The target is a DUF3717 domain-containing protein from the Burkholderia cepacia complex, and the sequence used here may be a single domain of it. Its site combines helical surfaces with neighboring loops, and the binder is a 94-residue minibinder.

Target sequence: MEYTLTDIENAINFWRNKQDSGEDFKLCKPARALAEPYTLMFMNRRERIRADELTLEQQAAMDGARKPPG

Starting design: SKELLNKYLDILVNSDDEKEIEKAAEELLEELKKKVGDKEVVELLRKRIKAMVAVQMIYKKAGLPPPPNMPFGFDPKMIAEMLRVIVKKVDAQN

A model of the two together, with the target as the first chain:
């Protein structure tokens, strides 16, 4: 299973709109966890990342950002 | 360094002095040029940082606090997290 850079960005936006960290320089925890793979992909201009390259926390943040179809 | 990064971020977000903010932005970008070899990445970061500063200046001049949820591309929280990842990666390579 792979995620695109856009998939990661959309998940970050989901968490940014849902939760606030209460701190000026930090995203909420799930968005912050996803900022790592996003930034590494950004730096390397990498479009895709395998799900098994994500930590358990990062995978959980991706899973929690998806809208279940029903 | 991580402490230097936190100093720049504090100035960029919290300072009321436009000249101080502009100086901090240029110093941060100079450090990024030294550490990040990809000129396109540095230029994209430059655009995001300058957009963030411009929006912050608009709110400060209007007498309003900055909004908590700015667009992804120039959200200070997102930029801060990205910069922390970059510094961590560069430090790990040395």
């Amino acid at each position: 299973m792979e995620y695109t850079l856009t998939d990661i960005e959309n998940a970050i936006n989901f968490w940014r709109n849902k939760q606030d960290s209460g701190e000026d320089f930090k995203l909420c925890k799930p968005a912050r966890a996803l900022a790592e793979p996003y930034t590494l992909m950004f730096m390397n201009r990498r479009e895709r990342i395998r799900a098994d390259e994500l930590t358990l926390e990062q995978q959980a943040a991706m899973d929690g950002a998806r809208k279940p179809p029903g | 360094s991580k402490e230097l990064l936190n100093k720049y971020l504090d100035i960029l977000v919290n300072s009321d002095d436009e000249k101080e903010i502009e100086k901090a932005a240029e110093e941060l970008l100079e450090e990024l040029k030294k550490k990040v070899g990809d000129k396109e990445v540095v230029e994209l970061l430059r655009k995001r940082i300058k957009a963030m500063v411009a929006v912050q200046m608009i709110y400060k001049k209007a007498g309003l606090p900055p909004p908590p949820n700015m667009p992804f591309g120039f959200d200070p929280k997102m930029i801060a997290e990205m910069l922390r990842v970059i510094v961590k990666k560069v430090d790990a390579q040395n």

The target's helices present Ile12, Arg16, Tyr38, Thr39, Leu40, Phe42 and Met43, and its loops add Asp20, Phe25, Leu27 and Arg45. The binder meets them with helices 1, 3 and 4 and the loops before the latter two. All structures and effects below are model predictions, plausible but untested by experiment. Each candidate is compared with the baseline, the best design up to that point.

The first candidate is p.Leu44Gln, at a helix 3 leucine that rests on target Phe42. It is computed to be favorable and becomes the baseline. Gln44 still touches Phe42, while binder Glu40 loses its salt bridge to target Arg45 and binder Arg84 stops leaning on target Phe25. Glutamine may suit a partly exposed position, but the contacts do not explain the gain.

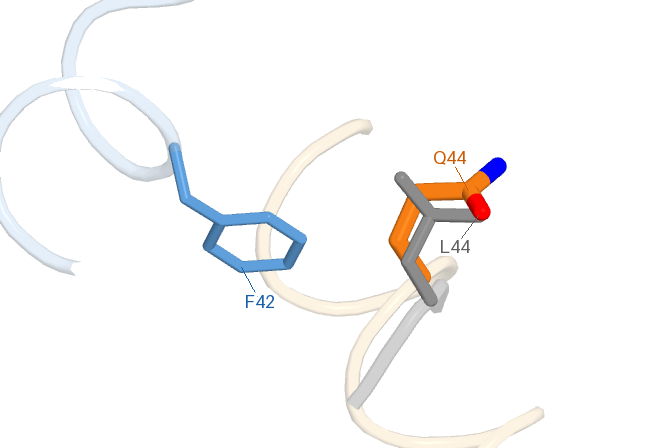
p.Leu44Gln beside target Phe42, with the old side chain in gray, the new one in orange and target residues in blue. Only one of the repeated predictions is pictured each time, with dashes for its possible hydrogen bonds; the description keeps to bonds found in a majority of the models.

The mutation p.Ile79Leu changes a helix 4 residue with no lasting target contact. It is computed to be neutral and is not kept. Leu79 also stays clear of the target, and new contacts from binder Glu40 to target Arg45 and binder Arg48 to target Phe42 bring no evident benefit.

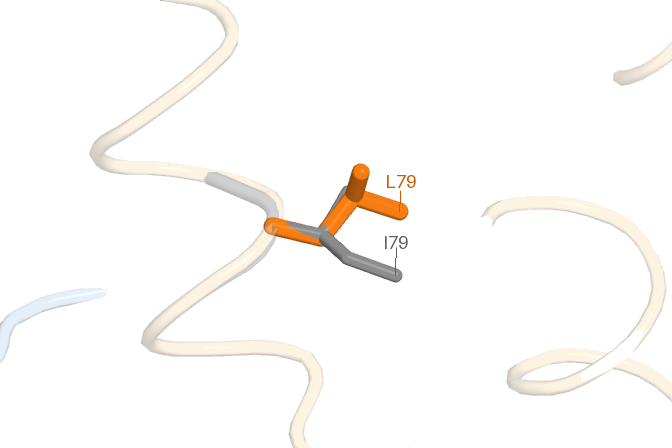
p.Ile79Leu, with no target residue near enough to draw.

Next is p.Leu9Phe + p.Asn69Thr + p.Glu81Lys + p.Ile86Thr. Leu9 touches target Phe25, Asn69 grazes target Asn17, and Ile86 lies against target Thr39 and Met43. Glu81 hydrogen-bonds to the backbone of target Leu27 and pairs with target Arg32. This candidate is expected to be a much weaker binder, and the model cannot place it reliably. A lysine facing Arg32 and a smaller, polar residue at 86 are plausible causes, though neither is isolated.

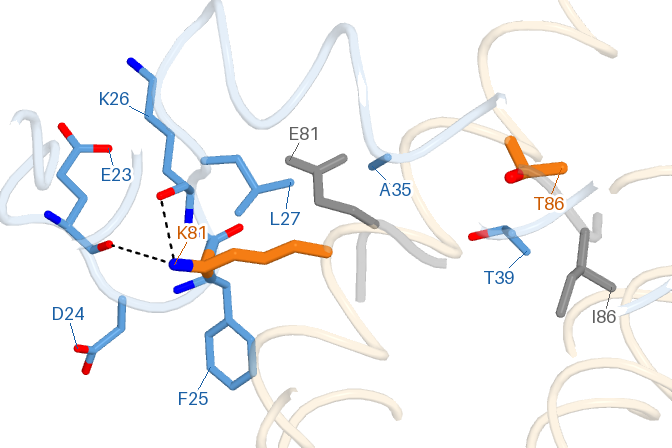
p.Glu81Lys and p.Ile86Thr, with target residues including Phe25, Leu27, Ala35 and Thr39.

In p.Gln44Ile + p.Pro71Glu + p.Phe72Ala + p.Arg84Trp, the original Gln44 touches target Phe42, Pro71 brushes target Arg16, and Arg84 hydrogen-bonds to the target Phe25 backbone. Phe72 covers target Glu9, Ile12, Asn13, Arg16 and Tyr38. The combination is computed to be unfavorable. Ile44 and Glu71 keep their predecessors' contacts, Trp84 makes none that persists, and Ala72 reaches only Arg16. Uncovering the patch around Ile12 is a likely cost.

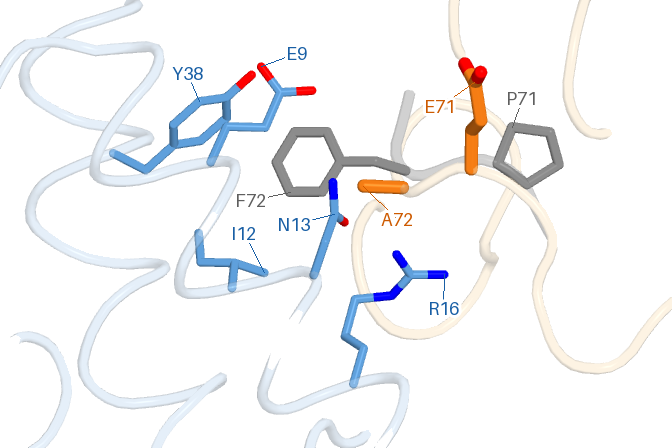
p.Phe72Ala and p.Pro71Glu near target Glu9, Ile12, Asn13, Arg16 and Tyr38.

The candidate p.Gln44Lys + p.Met78Asp alters the glutamine on target Phe42 and a methionine nestled among target Ile12, Ala35 and Tyr38. It is computed to be strongly unfavorable. Lys44 stays on Phe42, but Asp78 abandons the methionine's partners for a salt bridge with target Arg16. That ion pair probably cannot repay the lost hydrophobic packing.

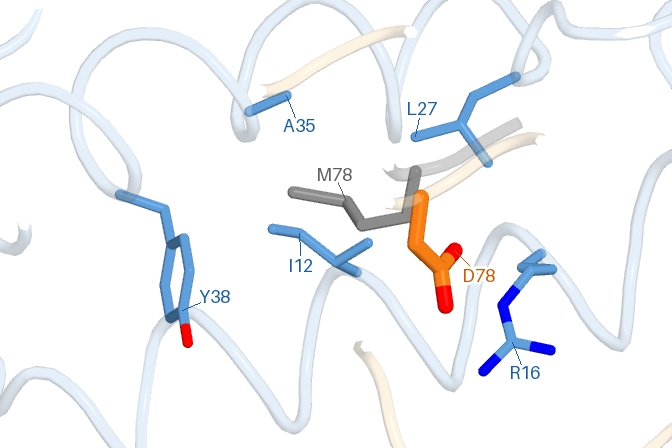
p.Met78Asp among target Ile12, Arg16, Leu27, Ala35 and Tyr38.

With p.Val13Pro + p.Arg48Glu, the mutations fall on a valine touching target Phe25 and an arginine hydrogen-bonded to target Tyr38. A weaker binder is expected. Pro13 still meets Phe25, whereas Glu48 has no stable partner. The missing hydrogen bond, or strain from proline in helix 1, could be responsible.

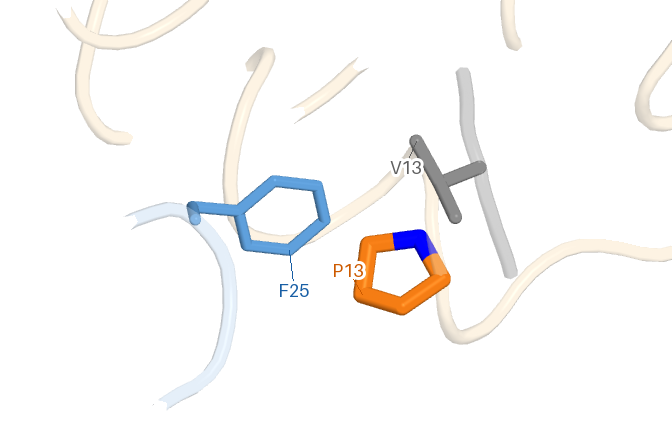
p.Val13Pro beside target Phe25.

The following candidate is p.Leu9Ala + p.Asp75Glu + p.Ala80Val + p.Val85Ala. Leu9 and Ala80 flank target Phe25, Asp75 pairs with target Arg16, and Val85 sits against target Glu36, Thr39 and Leu40. The set is computed to be highly unfavorable. Ala9 and Glu75 retain their contacts, but Val80 only skims Phe25 and Ala85 keeps just Thr39. Binder Glu81 also loses its hydrogen bond and salt bridge, suggesting that helix 4 seats less well.

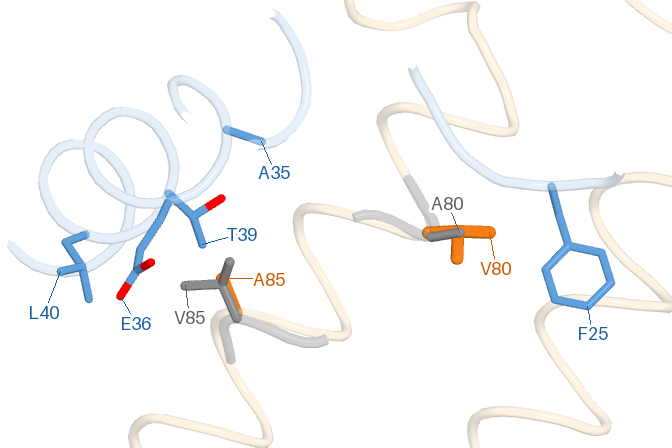
p.Val85Ala and p.Ala80Val with target Phe25, Glu36, Thr39 and Leu40.

The mutation p.Lys89Gln replaces a helix 4 lysine that lies against target Leu40. The computed effect is neutral, so the baseline stands. Gln89 touches both Leu40 and Met43 on the target, and the positive charge appears dispensable.

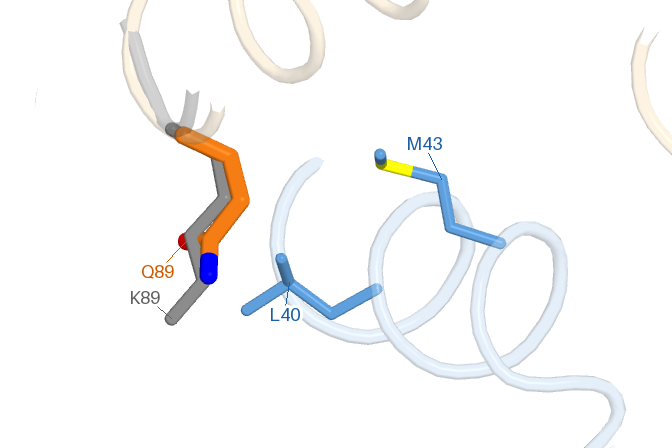
p.Lys89Gln beside target Leu40 and Met43.

That mutation recurs in p.Lys47Val + p.Ala51Gly + p.Arg84Asp + p.Lys89Gln. Lys47 and Ala51 have no regular target partner, Arg84 bonds to the target Phe25 backbone, and Lys89 touches target Leu40. This candidate is expected to be a stronger binder, and all four mutations enter the baseline. Gln89 again adds target Met43, while Val47, Gly51 and Asp84 make no sustained contact. Since p.Lys89Gln alone is neutral, the gain presumably needs at least one of the others, but the contacts do not show how.

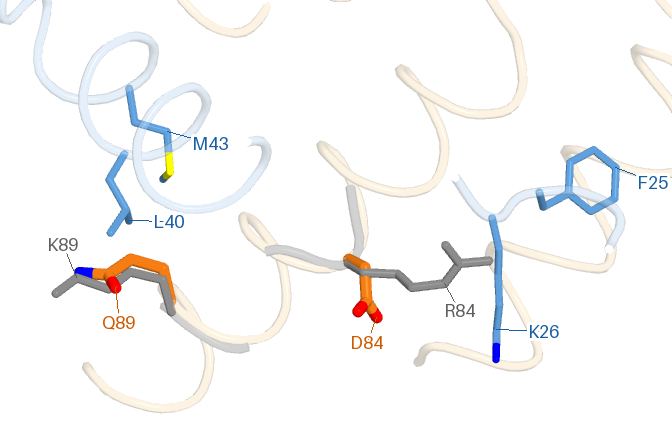
p.Lys89Gln and p.Arg84Asp with target Phe25, Lys26, Leu40 and Met43.

In helix 2, p.Lys35Leu changes a lysine that does not engage the target. Binding is expected to be essentially unchanged, and the mutation is dropped. Leu35 is likewise out of contact, which probably explains the indifference.

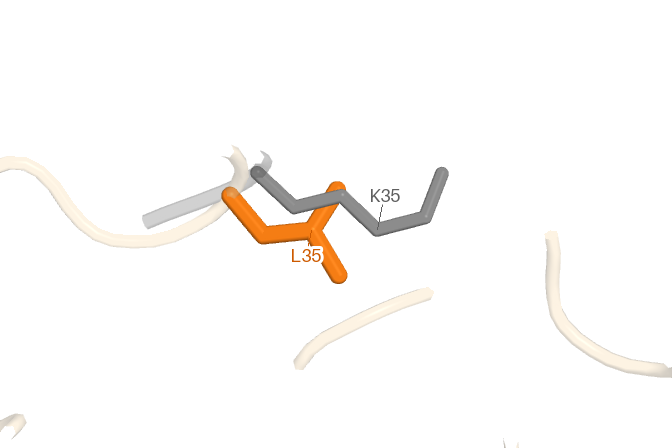
p.Lys35Leu, with no target residue within drawing range.

The pair p.Asp75Glu + p.Glu81Tyr involves the aspartate paired with target Arg16 and the glutamate that holds target Arg32 and the Leu27 backbone. It is computed to be strongly unfavorable. Glu75 touches Arg16 without a salt bridge, and Tyr81 lies against target Arg32 and Ala35 without the former polar bonds. Simple packing seems a poor substitute for well-placed carboxylates.

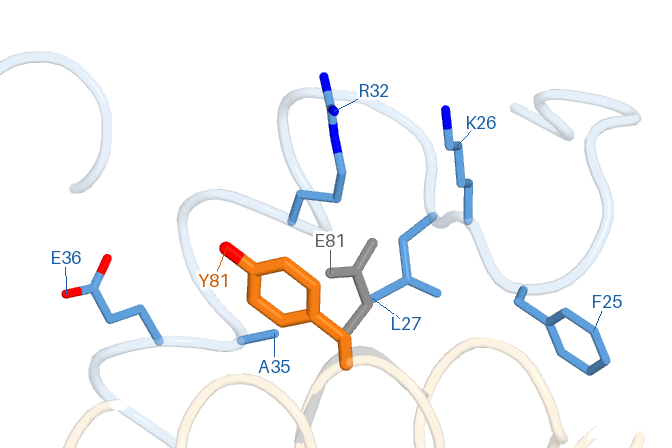
p.Glu81Tyr near target Phe25, Leu27, Arg32 and Ala35.

In p.Asn6Lys + p.Phe72Leu, the asparagine is only marginally in touch with target Phe25, and the phenylalanine currently covers target Glu9, Ile12, Asn13 and Tyr38. The pair is computed to be favorable and is carried into the baseline. Lys6 has no persistent contact, while Leu72 keeps Glu9, Ile12 and Asn13 and trades Tyr38 for target Arg16. Leucine may fit this patch better than a rigid ring, although a contribution from Lys6 cannot be excluded.

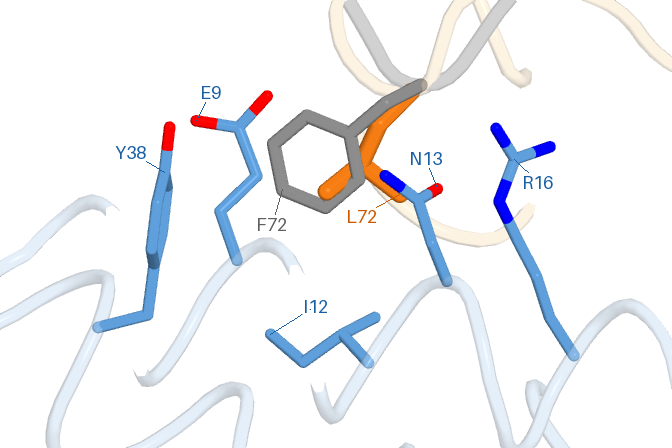
p.Phe72Leu with target Glu9, Ile12, Asn13, Arg16 and Tyr38.

The loop mutation p.Pro66Ser removes a proline with no stable target contact. It is computed to make little difference and is not retained. Ser66 also stays off the target, so the proline's rigidity seems unimportant here.

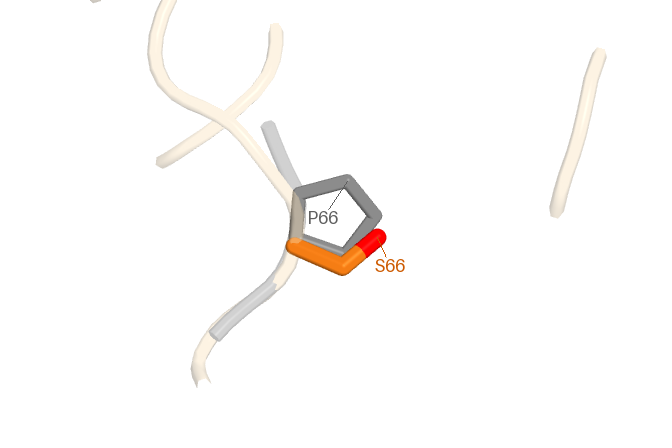
p.Pro66Ser, with no target residue close enough to appear.

Next comes p.Asp38Glu + p.Arg48Ala + p.Lys77Arg + p.Met82Glu. Asp38 pairs with target Arg45, and Arg48 bonds to target Tyr38. Lys77 pairs with target Asp20 while lying along Phe25, Lys26 and Leu27, and Met82 sits among target Tyr38, Thr39 and Phe42. A far weaker binder is expected, with no dependable bound arrangement. Placing a charge in the largely nonpolar surroundings of position 82 is a likely cause, though the other mutations may add to it.

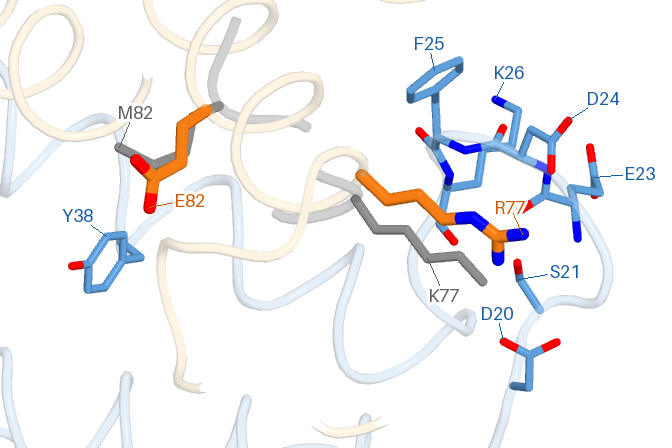
p.Lys77Arg and p.Met82Glu overlaid on the baseline pose, with target residues including Asp20, Phe25, Lys26 and Tyr38.

The candidate p.Val13Ala + p.Pro71Phe changes the valine on target Phe25 and the proline at the fringe of target Arg16. The computed effect is strongly unfavorable. Neither new residue holds on to the target. Binder Met70 loses its backbone hydrogen bond to Arg16, and binder Leu72 leaves target Glu9 and Ile12, despite new contacts from binder Gly73, Phe74 and Lys77. Pro71 may help shape this loop, though the smaller residue at 13 could also matter.

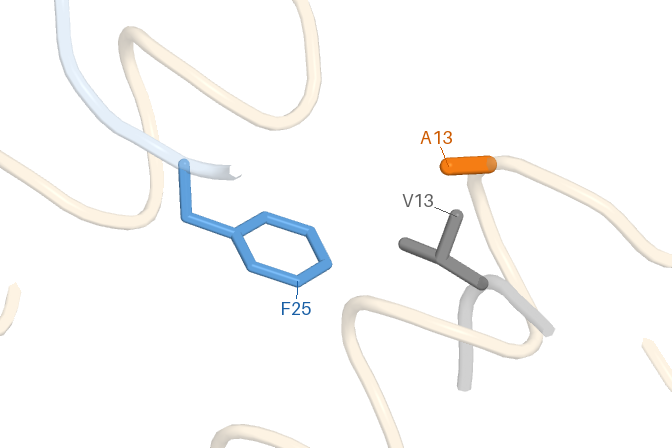
p.Val13Ala beside target Phe25.

The combination p.Asp38Glu + p.Met82Arg revisits the partner of target Arg45 and the methionine among target Tyr38, Thr39 and Phe42. It is computed to be very unfavorable, and its placement on the target is uncertain. Position 82 may reject either charge, but both candidates that test it also carry p.Asp38Glu, so the effects cannot be separated.

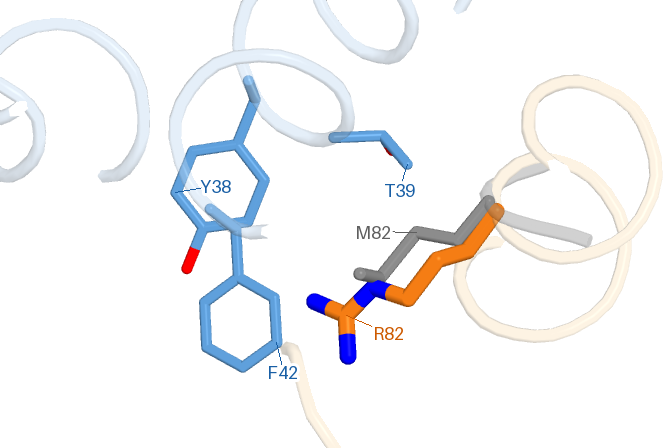
p.Met82Arg with target Tyr38, Thr39 and Phe42.

In p.Leu9Lys + p.Leu72Phe + p.Pro76Ser + p.Lys77Glu, the original Leu9 and Pro76 touch target Phe25, and Leu72 covers the patch around target Ile12. Lys77 pairs with target Asp20 and runs along the Phe25 loop. This candidate is expected to be a much weaker binder. None of the new residues keeps a steady contact, and binder Phe74 moves onto target Glu9 and Ile12. Since Phe72 works in earlier baselines, repulsion between Glu77 and Asp20 and poorer cover for Phe25 are likelier causes.

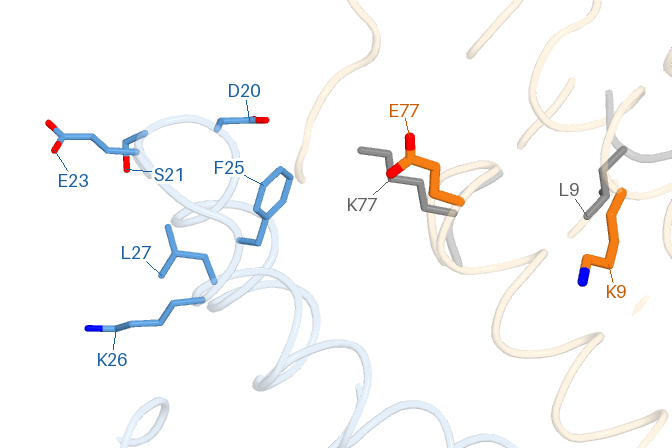
p.Lys77Glu and p.Leu9Lys with target residues including Asp20, Phe25, Lys26 and Leu27.

The mutation p.Ile86Phe enlarges a residue lying against target Thr39 and Met43. On its own, it is computed to be strongly unfavorable. Phe86 keeps both partners and also reaches target Phe42. The ring is probably too bulky for the space, so the extra contact need not mean a better fit.

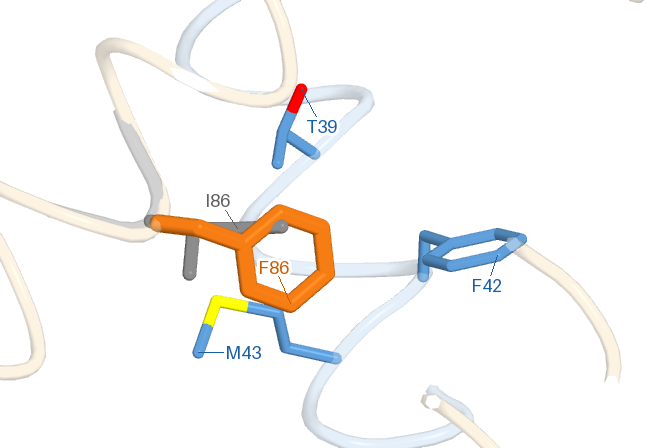
p.Ile86Phe against target Thr39, Phe42 and Met43.

The candidate p.Leu9Val + p.Asp38Gln changes the leucine on target Phe25 and the aspartate paired with target Arg45. It is expected to be a weaker binder. Val9 still touches Phe25, but Gln38 loses the salt bridge and merely grazes target Met43. The missing charge is a plausible reason, with the shorter valine possibly contributing.

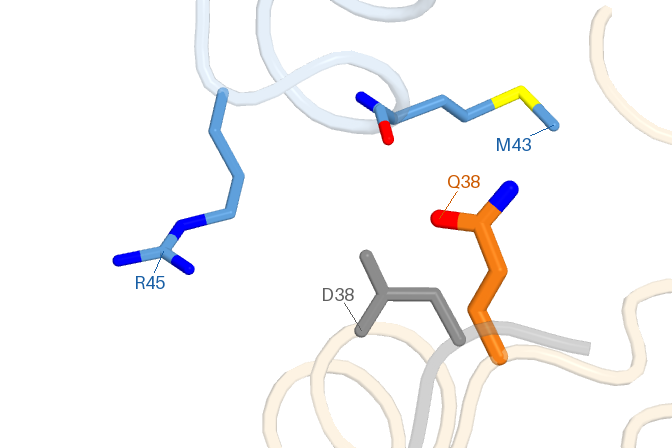
p.Asp38Gln near target Met43 and Arg45.

The best design overall carries p.Asn6Lys + p.Leu44Gln + p.Lys47Val + p.Ala51Gly + p.Phe72Leu + p.Arg84Asp + p.Lys89Gln. It is expected to be a much stronger binder than the starting design, and its interface is modelled with confidence.

Final design: SKELLKKYLDILVNSDDEKEIEKAAEELLEELKKKVGDKEVVEQLRVRIKGMVAVQMIYKKAGLPPPPNMPLGFDPKMIAEMLDVIVKQVDAQN

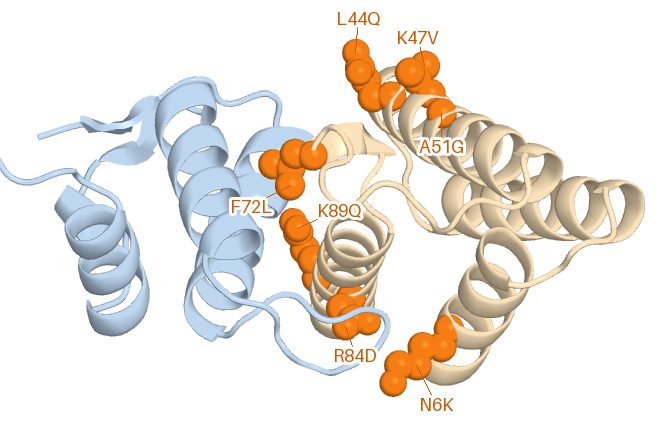
The final complex, with the target in pale blue, the binder in pale orange and side chains that differ from the start as orange spheres.

For this target, the predictions favor a binder whose helix 4 presents closely fitted aliphatic side chains: Met78 toward target Ile12, Ala35 and Tyr38, Met82 toward Tyr38, Thr39 and Phe42, and Val85 and Ile86 along Thr39, Leu40 and Met43. Binder Leu9, Val13, Pro76 and Ala80 surround target Phe25, and Leu72, beside Pro71, covers target Ile12. Binder Val41, Gln44 and Leu45 meet target Phe42, with glutamine preferred to leucine at 44.

Around this core, the predictions favor complementary polar groups: binder Asp38, Asp75 and Glu81 opposite target Arg45, Arg16 and Arg32, binder Lys77 opposite target Asp20, and binder Arg48 bonded to target Tyr38. Binder positions 35, 66, 79 and 89 tolerate the substitutions tried, and Arg84 is dispensable. The changes to avoid are an aromatic ring at 86, charge at 78 or 82, alanine at 72 or 85, and charge reversal at 77 or 81. Of these, only the first is tested in isolation, and the rest are inferred from combined mutations.